The target is a UspA domain-containing protein from Gammaproteobacteria.

Target sequence: MFKTILIPVDLEEPAFAQPAIAVALRELDPNGGTLHLMTVMPGFASPLVASFFDPATVKKAHQAVDKHLVDFAAQQLPANVPHSLSVHQGHPAERIIKQAAAINADMIIMSAHHRSRLDSALLGSNSARVVERAQCSVMILRGDALKAT

Starting minibinder sequence: MALEEIIEIAYEIAEKYKDYTGPIYVNILVEGIRILAVSVEEAGKKEVIRIVLEDANGLLMDLYTPKR

Modelled complex:
């Protein structure tokens, strides 16, 4: 059974997280399993890019993303599911790998970013980097549950 | 749960067919999730086991687990 499952969420395309949450809820250890939702601020992937913004603007963006992730989790998760949330800034694959290690995740569940309808999995650059470097199992979802609602 | 059992089955398949290169096609149902293929693949400098899965709703999934 999985005690800690990490789900990176793209808050600009939240429908991709719904199938990942469904899989996680089926596989979590009912005795102390916890779900960690994380997001990476996509406008601040590098320190050079972030340096174009003053600190107050960066802080407001972070606070807005914090609120958005909290609201998303409240809408999507059953009330009785133990969970934690985090917002990161930087390169998405690097932050996902770092967070998985920090929380000792047993599994990372992600959706394919740029899917082909071919029989083989096509990994986006972030998913491929996570599969390459993660020390735990990584699940990549290819289903058609990518429409909002 | 199903994915834990699926991972163990995949390790057994990979060991049994360790001299074969390429996907090993199967049709094994584990608690509503179907194992379709198992392959050993390169992920950068390491090998992983790729497990192609289909759930009861037809959702295709790729599970990558570190090779033992």
């Amino acid at each position: 059974m999985f005690k800690t499952i990490l789900i990176p969420v793209d808050l600009e395309e939240p429908a991709f997280a719904q199938p990942a949450i469904a899989v996680a809820l089926r596989e979590l250890d009912p005795n102390g399993g916890t779900l960690h939702l994380m997001t990476v601020m996509p406008g601040f992937a590098s320190p050079l890019v972030a340096s174009f913004f003053d600190p107050a603007t960066v802080k407001k963006a972070h606070q807005a993303v914090d609120k958005h992730l909290v609201d998303f989790a409240a809408q999507q998760l059953p009330a009785n599911v133990p969970h934690s949330l985090s917002v990161h800034q930087g390169h998405p694959a690097e932050r996902i790998i770092k967070q998985a290690a920090a929380i000792n995740a047993d599994m990372i569940i992600m959706s394919a970013h740029h899917r082909s309808r071919l029989d083989s999995a096509l990994l986006g650059s972030n998913s491929a980097r996570v599969v390459e470097r993660a020390q735990c199992s990584v699940m990549i979802l290819r289903g058609d549950a990518l429409k909002a609602t | 749960m199903a994915l834990e059992e699926i991972i163990e089955i995949a390790y057994e398949i990979a060991e049994k067919y360790k001299d074969y290169t390429g996907p090993i096609y199967v049709n094994i149902l584990v608690e509503g999730i179907r194992i379709l293929a198992v392959s050993v693949e390169e992920a950068g400098k390491k090998e992983v086991i790729r497990i192609v899965l289909e759930d009861a709703n037809g959702l295709l999934m790729d599970l990558y687990t570190p090779k033992r």

All structures and changes in binding described here are computed predictions, unconfirmed by measurement.

## Mutant 1: M1H+E4D

The M1H+E4D mutant is predicted to bind more tightly than the starting design and becomes the current lead. At the binder's N-terminus, methionine lies against target M1, E27 and P30, while histidine keeps only target M1. In helix 1, the shorter D4 touches target M1 and hydrogen-bonds to its backbone, just as E4 does. These contacts do not explain the gain, and neither swap can be credited alone.

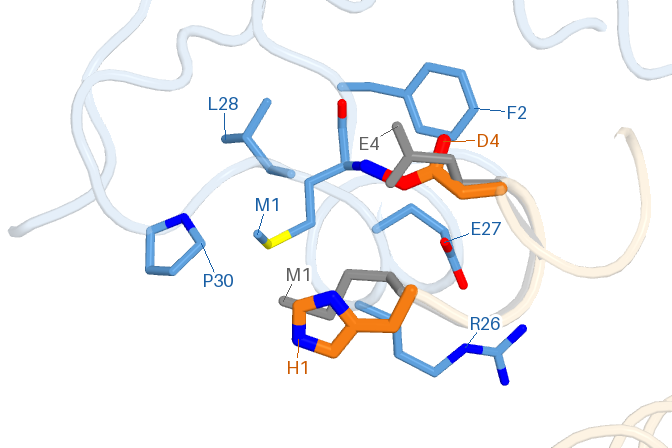
M1H+E4D, with old side chains in gray, new ones in orange, and target M1, F2, R26, E27, L28 and P30 in blue. Only one of the repeated predictions is pictured each time, with dashes for its possible hydrogen bonds; the description keeps to bonds found in a majority of the models.

## Mutant 2: L59F+D62I

With L59F+D62I in strand 4, the binder is expected to underperform the current lead, so both swaps are dropped. F59 trades leucine's contact with target A145 for L141, R142 and G143. I62 keeps the backbone hydrogen bond to target I140 but, being uncharged, loses aspartate's salt bridge to target R142. That loss may outweigh the new packing.

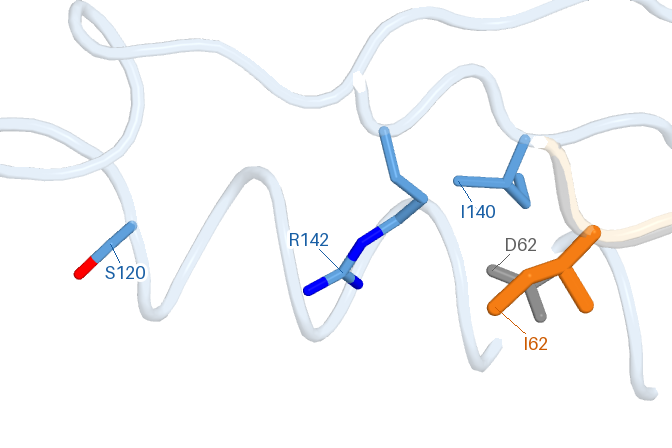
D62I beside target S120, I140 and R142.

## Mutant 3: R50F

The predicted effect of R50F on binding is strongly unfavorable, and arginine stays. In strand 3, R50 sits close to target R142, so removing a like charge might seem helpful. Yet the mutant cannot be placed reliably on the target, leaving no new contacts to explain why. Perhaps a rigid, nonpolar ring fits poorly where a flexible, polar chain is tolerated.

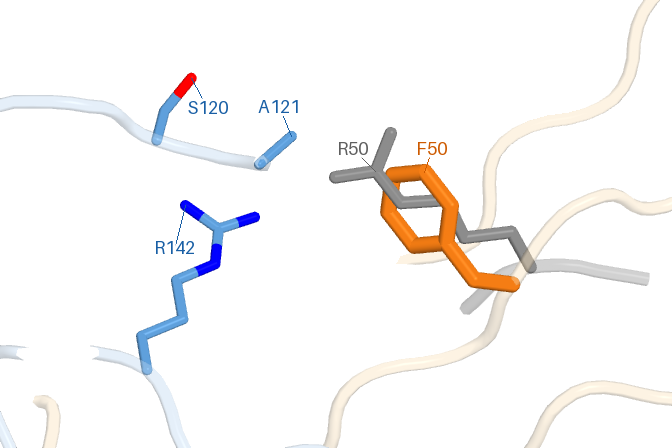
R50F laid onto the earlier design's pose, with target S120, A121 and R142.

## Mutant 4: H1M+D4E+V52T

Taken together, H1M+D4E+V52T give weaker predicted binding than the current lead and are set aside. The restored methionine touches target M1 and E27, and E4 keeps the hydrogen bond while adding target F2. Position 52 in strand 3 only grazes target R142 as either valine or threonine. The result is consistent with undoing mutant 1, though V52T may contribute.

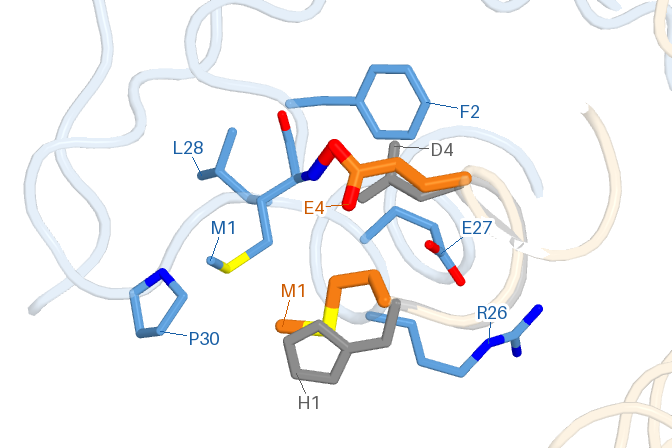
H1M+D4E near target M1, F2, R26, E27, L28 and P30.

## Mutant 5: D4E+L53Q+L60F

Carrying D4E+L53Q+L60F, the binder is predicted to fall far behind the current lead, which stands. In the lead, D4 hydrogen-bonds to target M1, L53 in strand 3 brushes target M139, and L60 in strand 4 pairs its backbone with target R142. The mutant has no dependable docked structure. A polar glutamine at 53 might disturb the binder's own packing, but the swaps are not separated here.

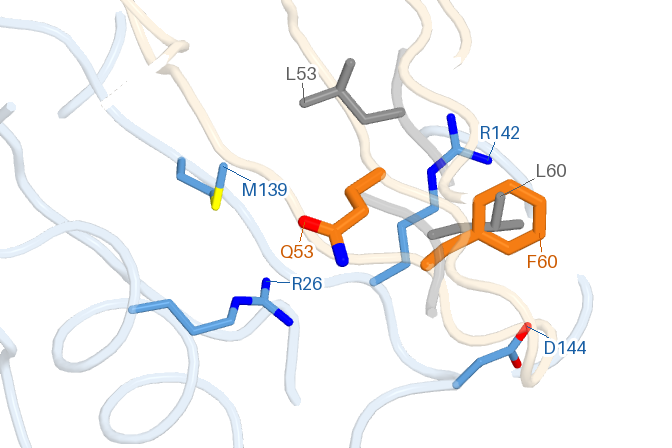
L53Q+L60F superimposed on the earlier design's pose, with target R26, M139, R142 and D144.

## Mutant 6: K46D+D62E+Y64Q

The computed effect of K46D+D62E+Y64Q is a large loss of binding, with no convincing complex, and none is kept. Binder K46 normally hydrogen-bonds to the backbone of target E132 and A134, D62 pairs with target R142, and Y64 covers target V131 and I140. Aspartate at 46 would put a negative charge beside E132, and glutamine would remove the ring from a hydrophobic patch. Either could hurt, as could the longer acid at 62.

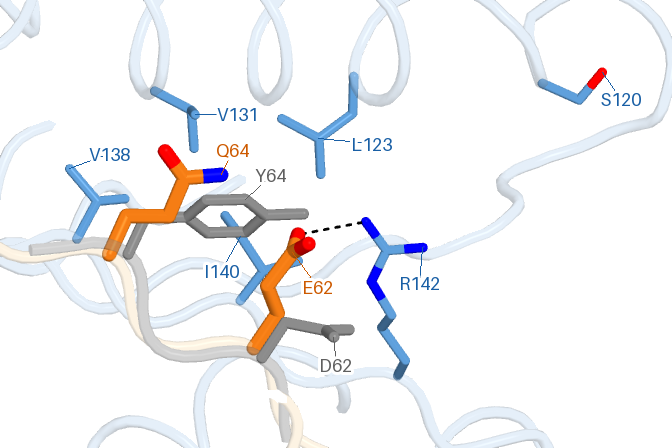
D62E+Y64Q with target S120, L123, V131, V138, I140 and R142.

## Mutant 7: L3N+A43N

The L3N+A43N mutant is predicted to bind far less tightly than the current lead and is discarded. In helix 1, L3 nestles among target F2, E27, M107 and M139, while A43 in strand 2 rests on target V131 and E132. Where the asparagines would sit is uncertain. Burying an amide in leucine's largely greasy site is a plausible cost, although A43N may share the blame.

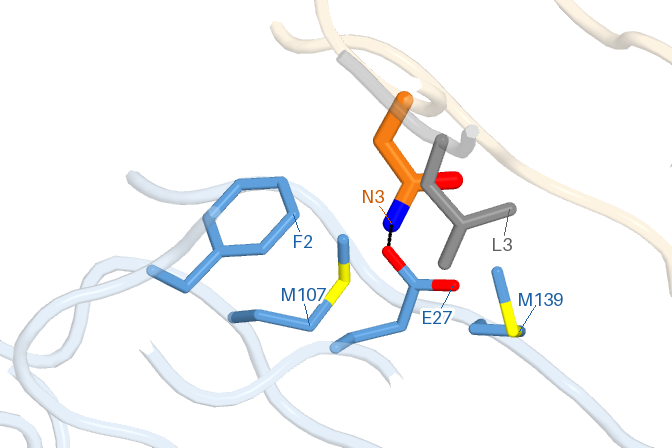
L3N among target F2, E27, M107 and M139.

## Mutant 8: L63I

With L63I in place, the binder is expected to roughly match the current lead, which remains unchanged. Both isomers reach from strand 4 to target M139. Elsewhere, binder D4 picks up target F2 and binder L3 loses target M107. This spot seems to accept either branching pattern in a hydrophobic side chain of this size.

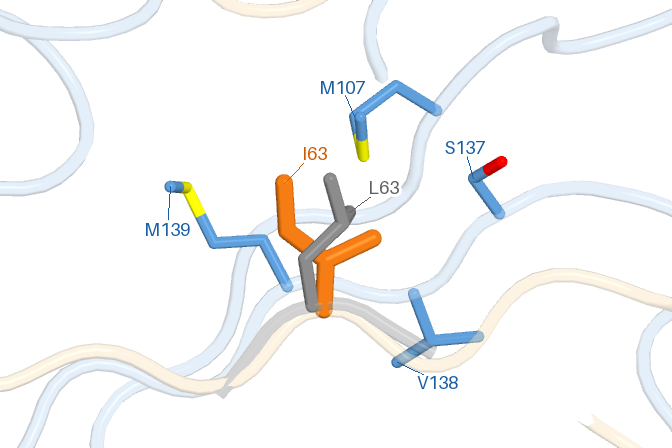
L63I beside target M107, S137, V138 and M139.

## Mutant 9: G44L

G44L has a strongly unfavorable predicted effect, so glycine is retained. This binder loop residue makes only glancing contact with target E132, and the leucine version finds no trustworthy placement. Glycine can adopt backbone angles that strain other residues, so leucine may distort the turn between binder A43 and K46, or simply crowd it.

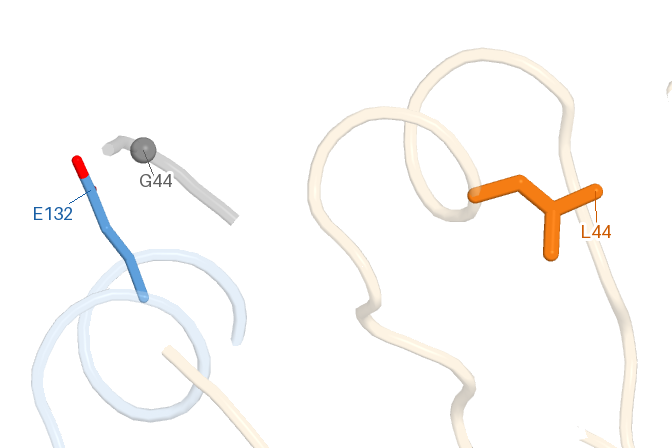
G44L laid onto the earlier design's pose, next to target E132.

## Mutant 10: H1Q

Taken alone, H1Q is predicted to bind less tightly than the current lead and is not adopted. Histidine and glutamine both lie against target M1, so the contacts offer no explanation. The single swap does show that the predictions are sensitive to the binder's first residue.

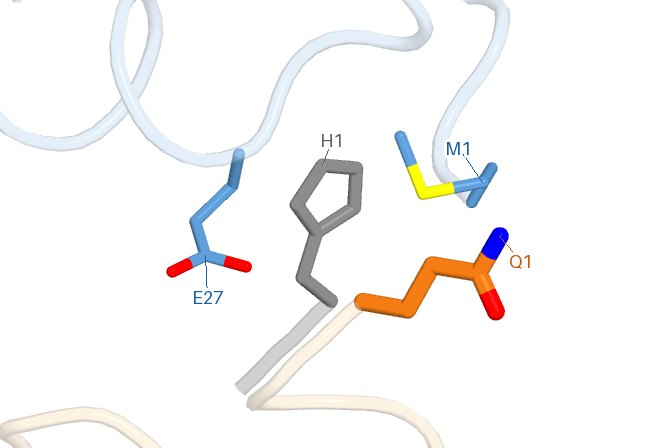
H1Q near target M1 and E27.

## Mutant 11: L60Y

With L60Y, modelled binding is about level with the current lead, and the swap is not carried forward. Like leucine, tyrosine leans on target R142 and forms a backbone hydrogen bond with it, while binder D4 gains target F2. The larger ring seems to add little. Its tolerance also hints that L60F is not the main problem in mutant 5.

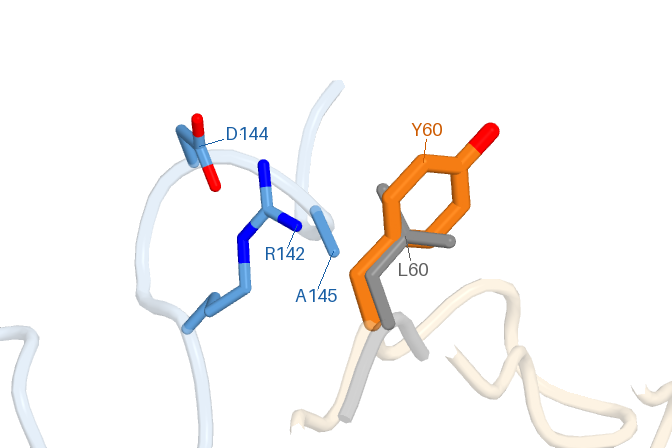
L60Y with target R142, D144 and A145.

## Mutant 12: H1L+D55N+M61L

The prediction for H1L+D55N+M61L is strongly unfavorable, and the current lead stands. Leucine at position 1 scarcely reaches target M1, against which histidine packs. In strand 3, neutral N55 loses the salt bridge to target R26 and finds no steady replacement. L61 preserves methionine's contacts with target M139 and L141. The lost contacts point toward positions 1 and 55, without isolating either.

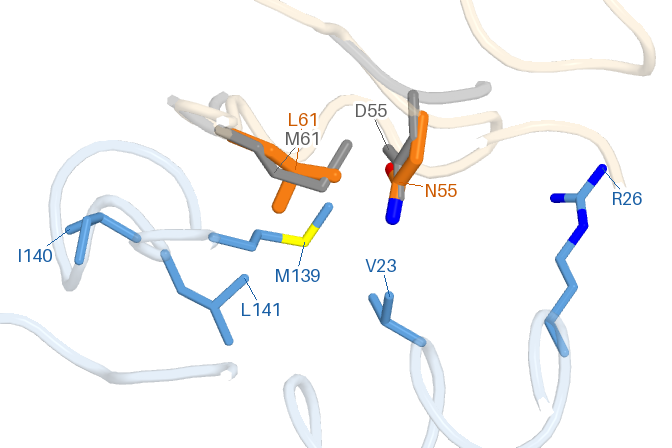
D55N+M61L with target V23, R26, M139, I140 and L141.

## Mutant 13: V48L

On its own, V48L is predicted to bind much less tightly than the current lead and is rejected. V48 in strand 3 only skims target V131, and no reliable complex emerges with leucine. Valine is compact and favors strands, so the longer side chain may crowd the interface or unsettle the binder's sheet. A light contact need not mean spare room.

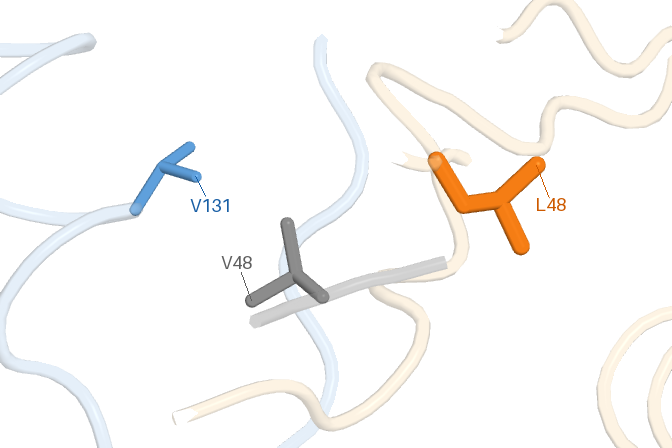
V48L superimposed on the earlier design's pose, beside target V131.

## Mutant 14: Y64R

With Y64R in place, the binder is expected to underperform the current lead by a wide margin, so tyrosine stays. Y64 pairs its backbone with target V138 and lays its ring on target V131 and I140. The arginine mutant cannot be positioned with confidence. A charged group probably suits this hydrophobic patch poorly, a reading that also fits polar Y64Q in mutant 6.

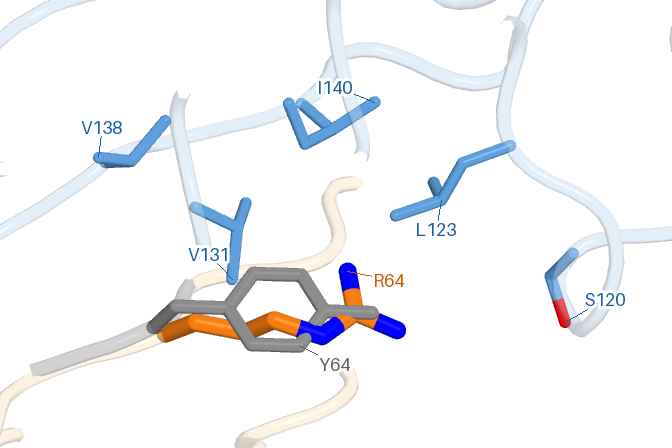
Y64R among target S120, L123, V131, V138 and I140.

## Mutant 15: L60E

The computed effect of L60E on binding is favorable, and this mutant becomes the current lead. Glutamate keeps the backbone hydrogen bond with target R142 but gives up leucine's packing against it, and binder D4 gains target F2. No salt bridge appears for E60, so the contacts leave the gain largely unexplained. A polar side chain may suit these charged surroundings better than leucine or an aromatic ring.

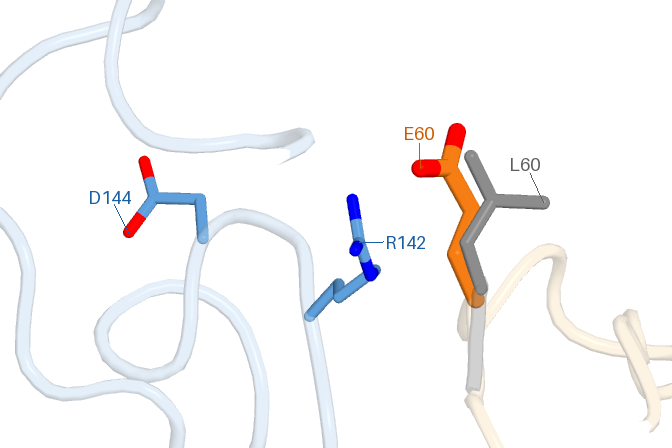
L60E beside target R142 and D144.

## Mutant 16: L36K+E60Q+L63I

As a set, L36K+E60Q+L63I give tighter predicted binding than the current lead, and all are carried forward. Q60 retains the backbone bond and adds packing on target R142 and A145, so a negative charge seems unnecessary here. I63 still touches target M139, while position 36 in strand 2 has no lasting target contact before or after. L63I alone is about neutral in mutant 8, which suggests E60Q or an indirect effect of L36K as the source.

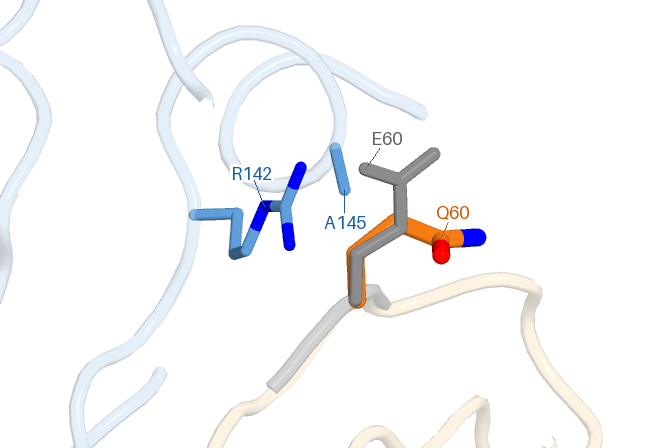
E60Q with target R142 and A145.

## Mutant 17: D4E

With D4E, the binder is predicted to roughly match the current lead, so D4 remains. Glutamate keeps the hydrogen bond to the backbone of target M1 but loses the packing on target M1 and F2. The acid's length seems to matter little. This hints that histidine drives the gain in mutant 1, although the surrounding sequence now differs.

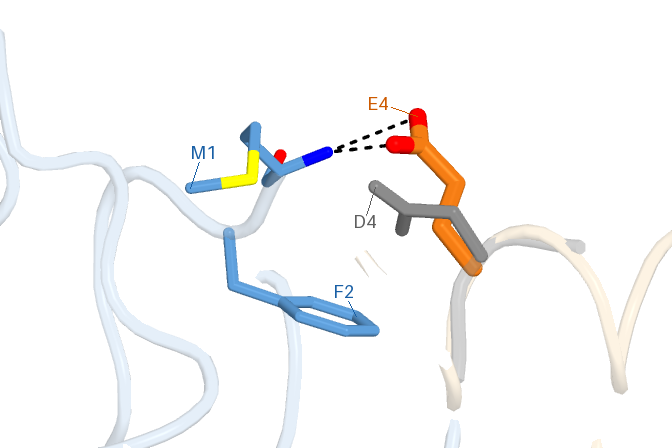
D4E next to target M1 and F2.

## Mutant 18: H1M+D4K+Y64F

The net predicted effect of H1M+D4K+Y64F is about nil, and the current lead is kept. F64 reproduces tyrosine's packing on target L123, V131 and I140 and its backbone bond to V138, suggesting that the hydroxyl is dispensable. Methionine lacks histidine's contact with target E27, K4 loses the hydrogen bond to target M1, and binder D55 loses its salt bridge to target R26. These losses are either inexpensive or offset within the combination.

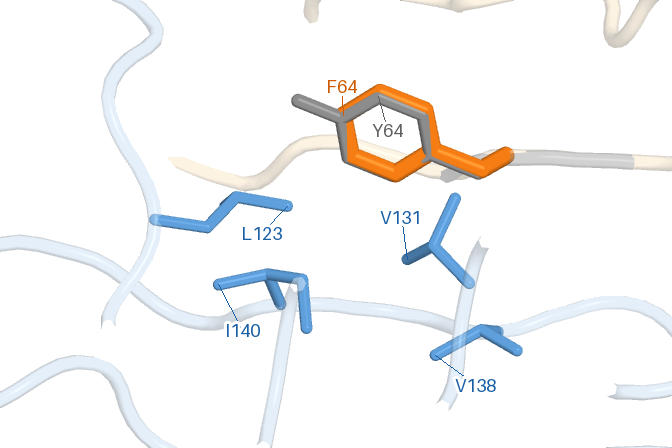
Y64F among target L123, V131, V138 and I140.

## Mutant 19: A43I+V52A

The A43I+V52A mutant is expected to bind about as tightly as the current lead and does not replace it. Where A43 touches target E132, isoleucine also reaches A128 and V131. Nearby, binder K45 gains a backbone hydrogen bond to target E132 as binder K46 loses its bond to that residue. Position 52 has no steady target contact either way. The added packing brings no net predicted benefit in this pairing.

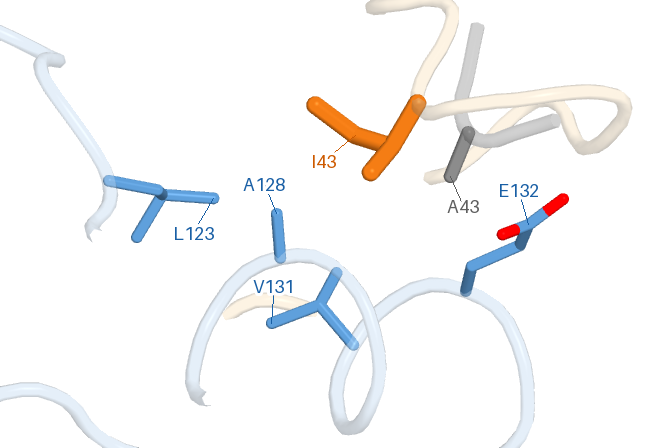
A43I beside target L123, A128, V131 and E132.

## What this target wants from a binder

The best design overall is mutant 16, which differs from the start by M1H+E4D+L36K+L60Q+L63I. It is predicted to bind far better than the starting design, and its interface is modelled with confidence.

Final sequence: HALDEIIEIAYEIAEKYKDYTGPIYVNILVEGIRIKAVSVEEAGKKEVIRIVLEDANGLQMDIYTPKR

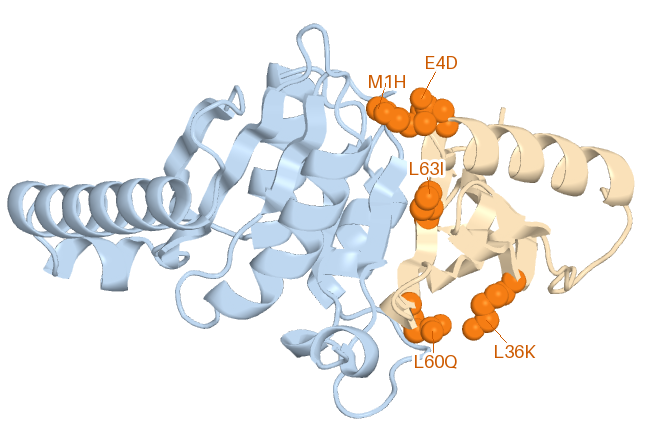
The whole final complex, with the target in pale blue, the binder in pale orange and side chains that differ from the start as orange spheres.

The predictions favor a binder whose strand 4 pairs with the target, through backbone hydrogen bonds from positions 60, 62 and 64 to target R142, I140 and V138. Along that strand they favor an aromatic ring at 64 over target L123, V131 and I140, and polar glutamate or glutamine at 60. The best design also keeps hydrophobic residues at 61 and 63 against target M139, and aspartate at 62 for target R142, though D62 is only ever changed alongside other swaps.

Around the strand, the favored binder has histidine at 1, leucine at 3 against target F2 and M139, and lysine at 46 reaching the backbone of target E132 and A134. Support for L3 and K46 comes from combined swaps. Either acid serves at binder position 4, and the salt bridge from D55 to target R26 may help without being essential.

The predictions argue against putting a polar or charged chain in place of the ring at 64, enlarging binder G44 or V48 to leucine, or replacing binder R50 with phenylalanine. G44, V48 and R50 look unimportant or even unhelpful from their target contacts, yet a single swap at each brings a large predicted loss of binding.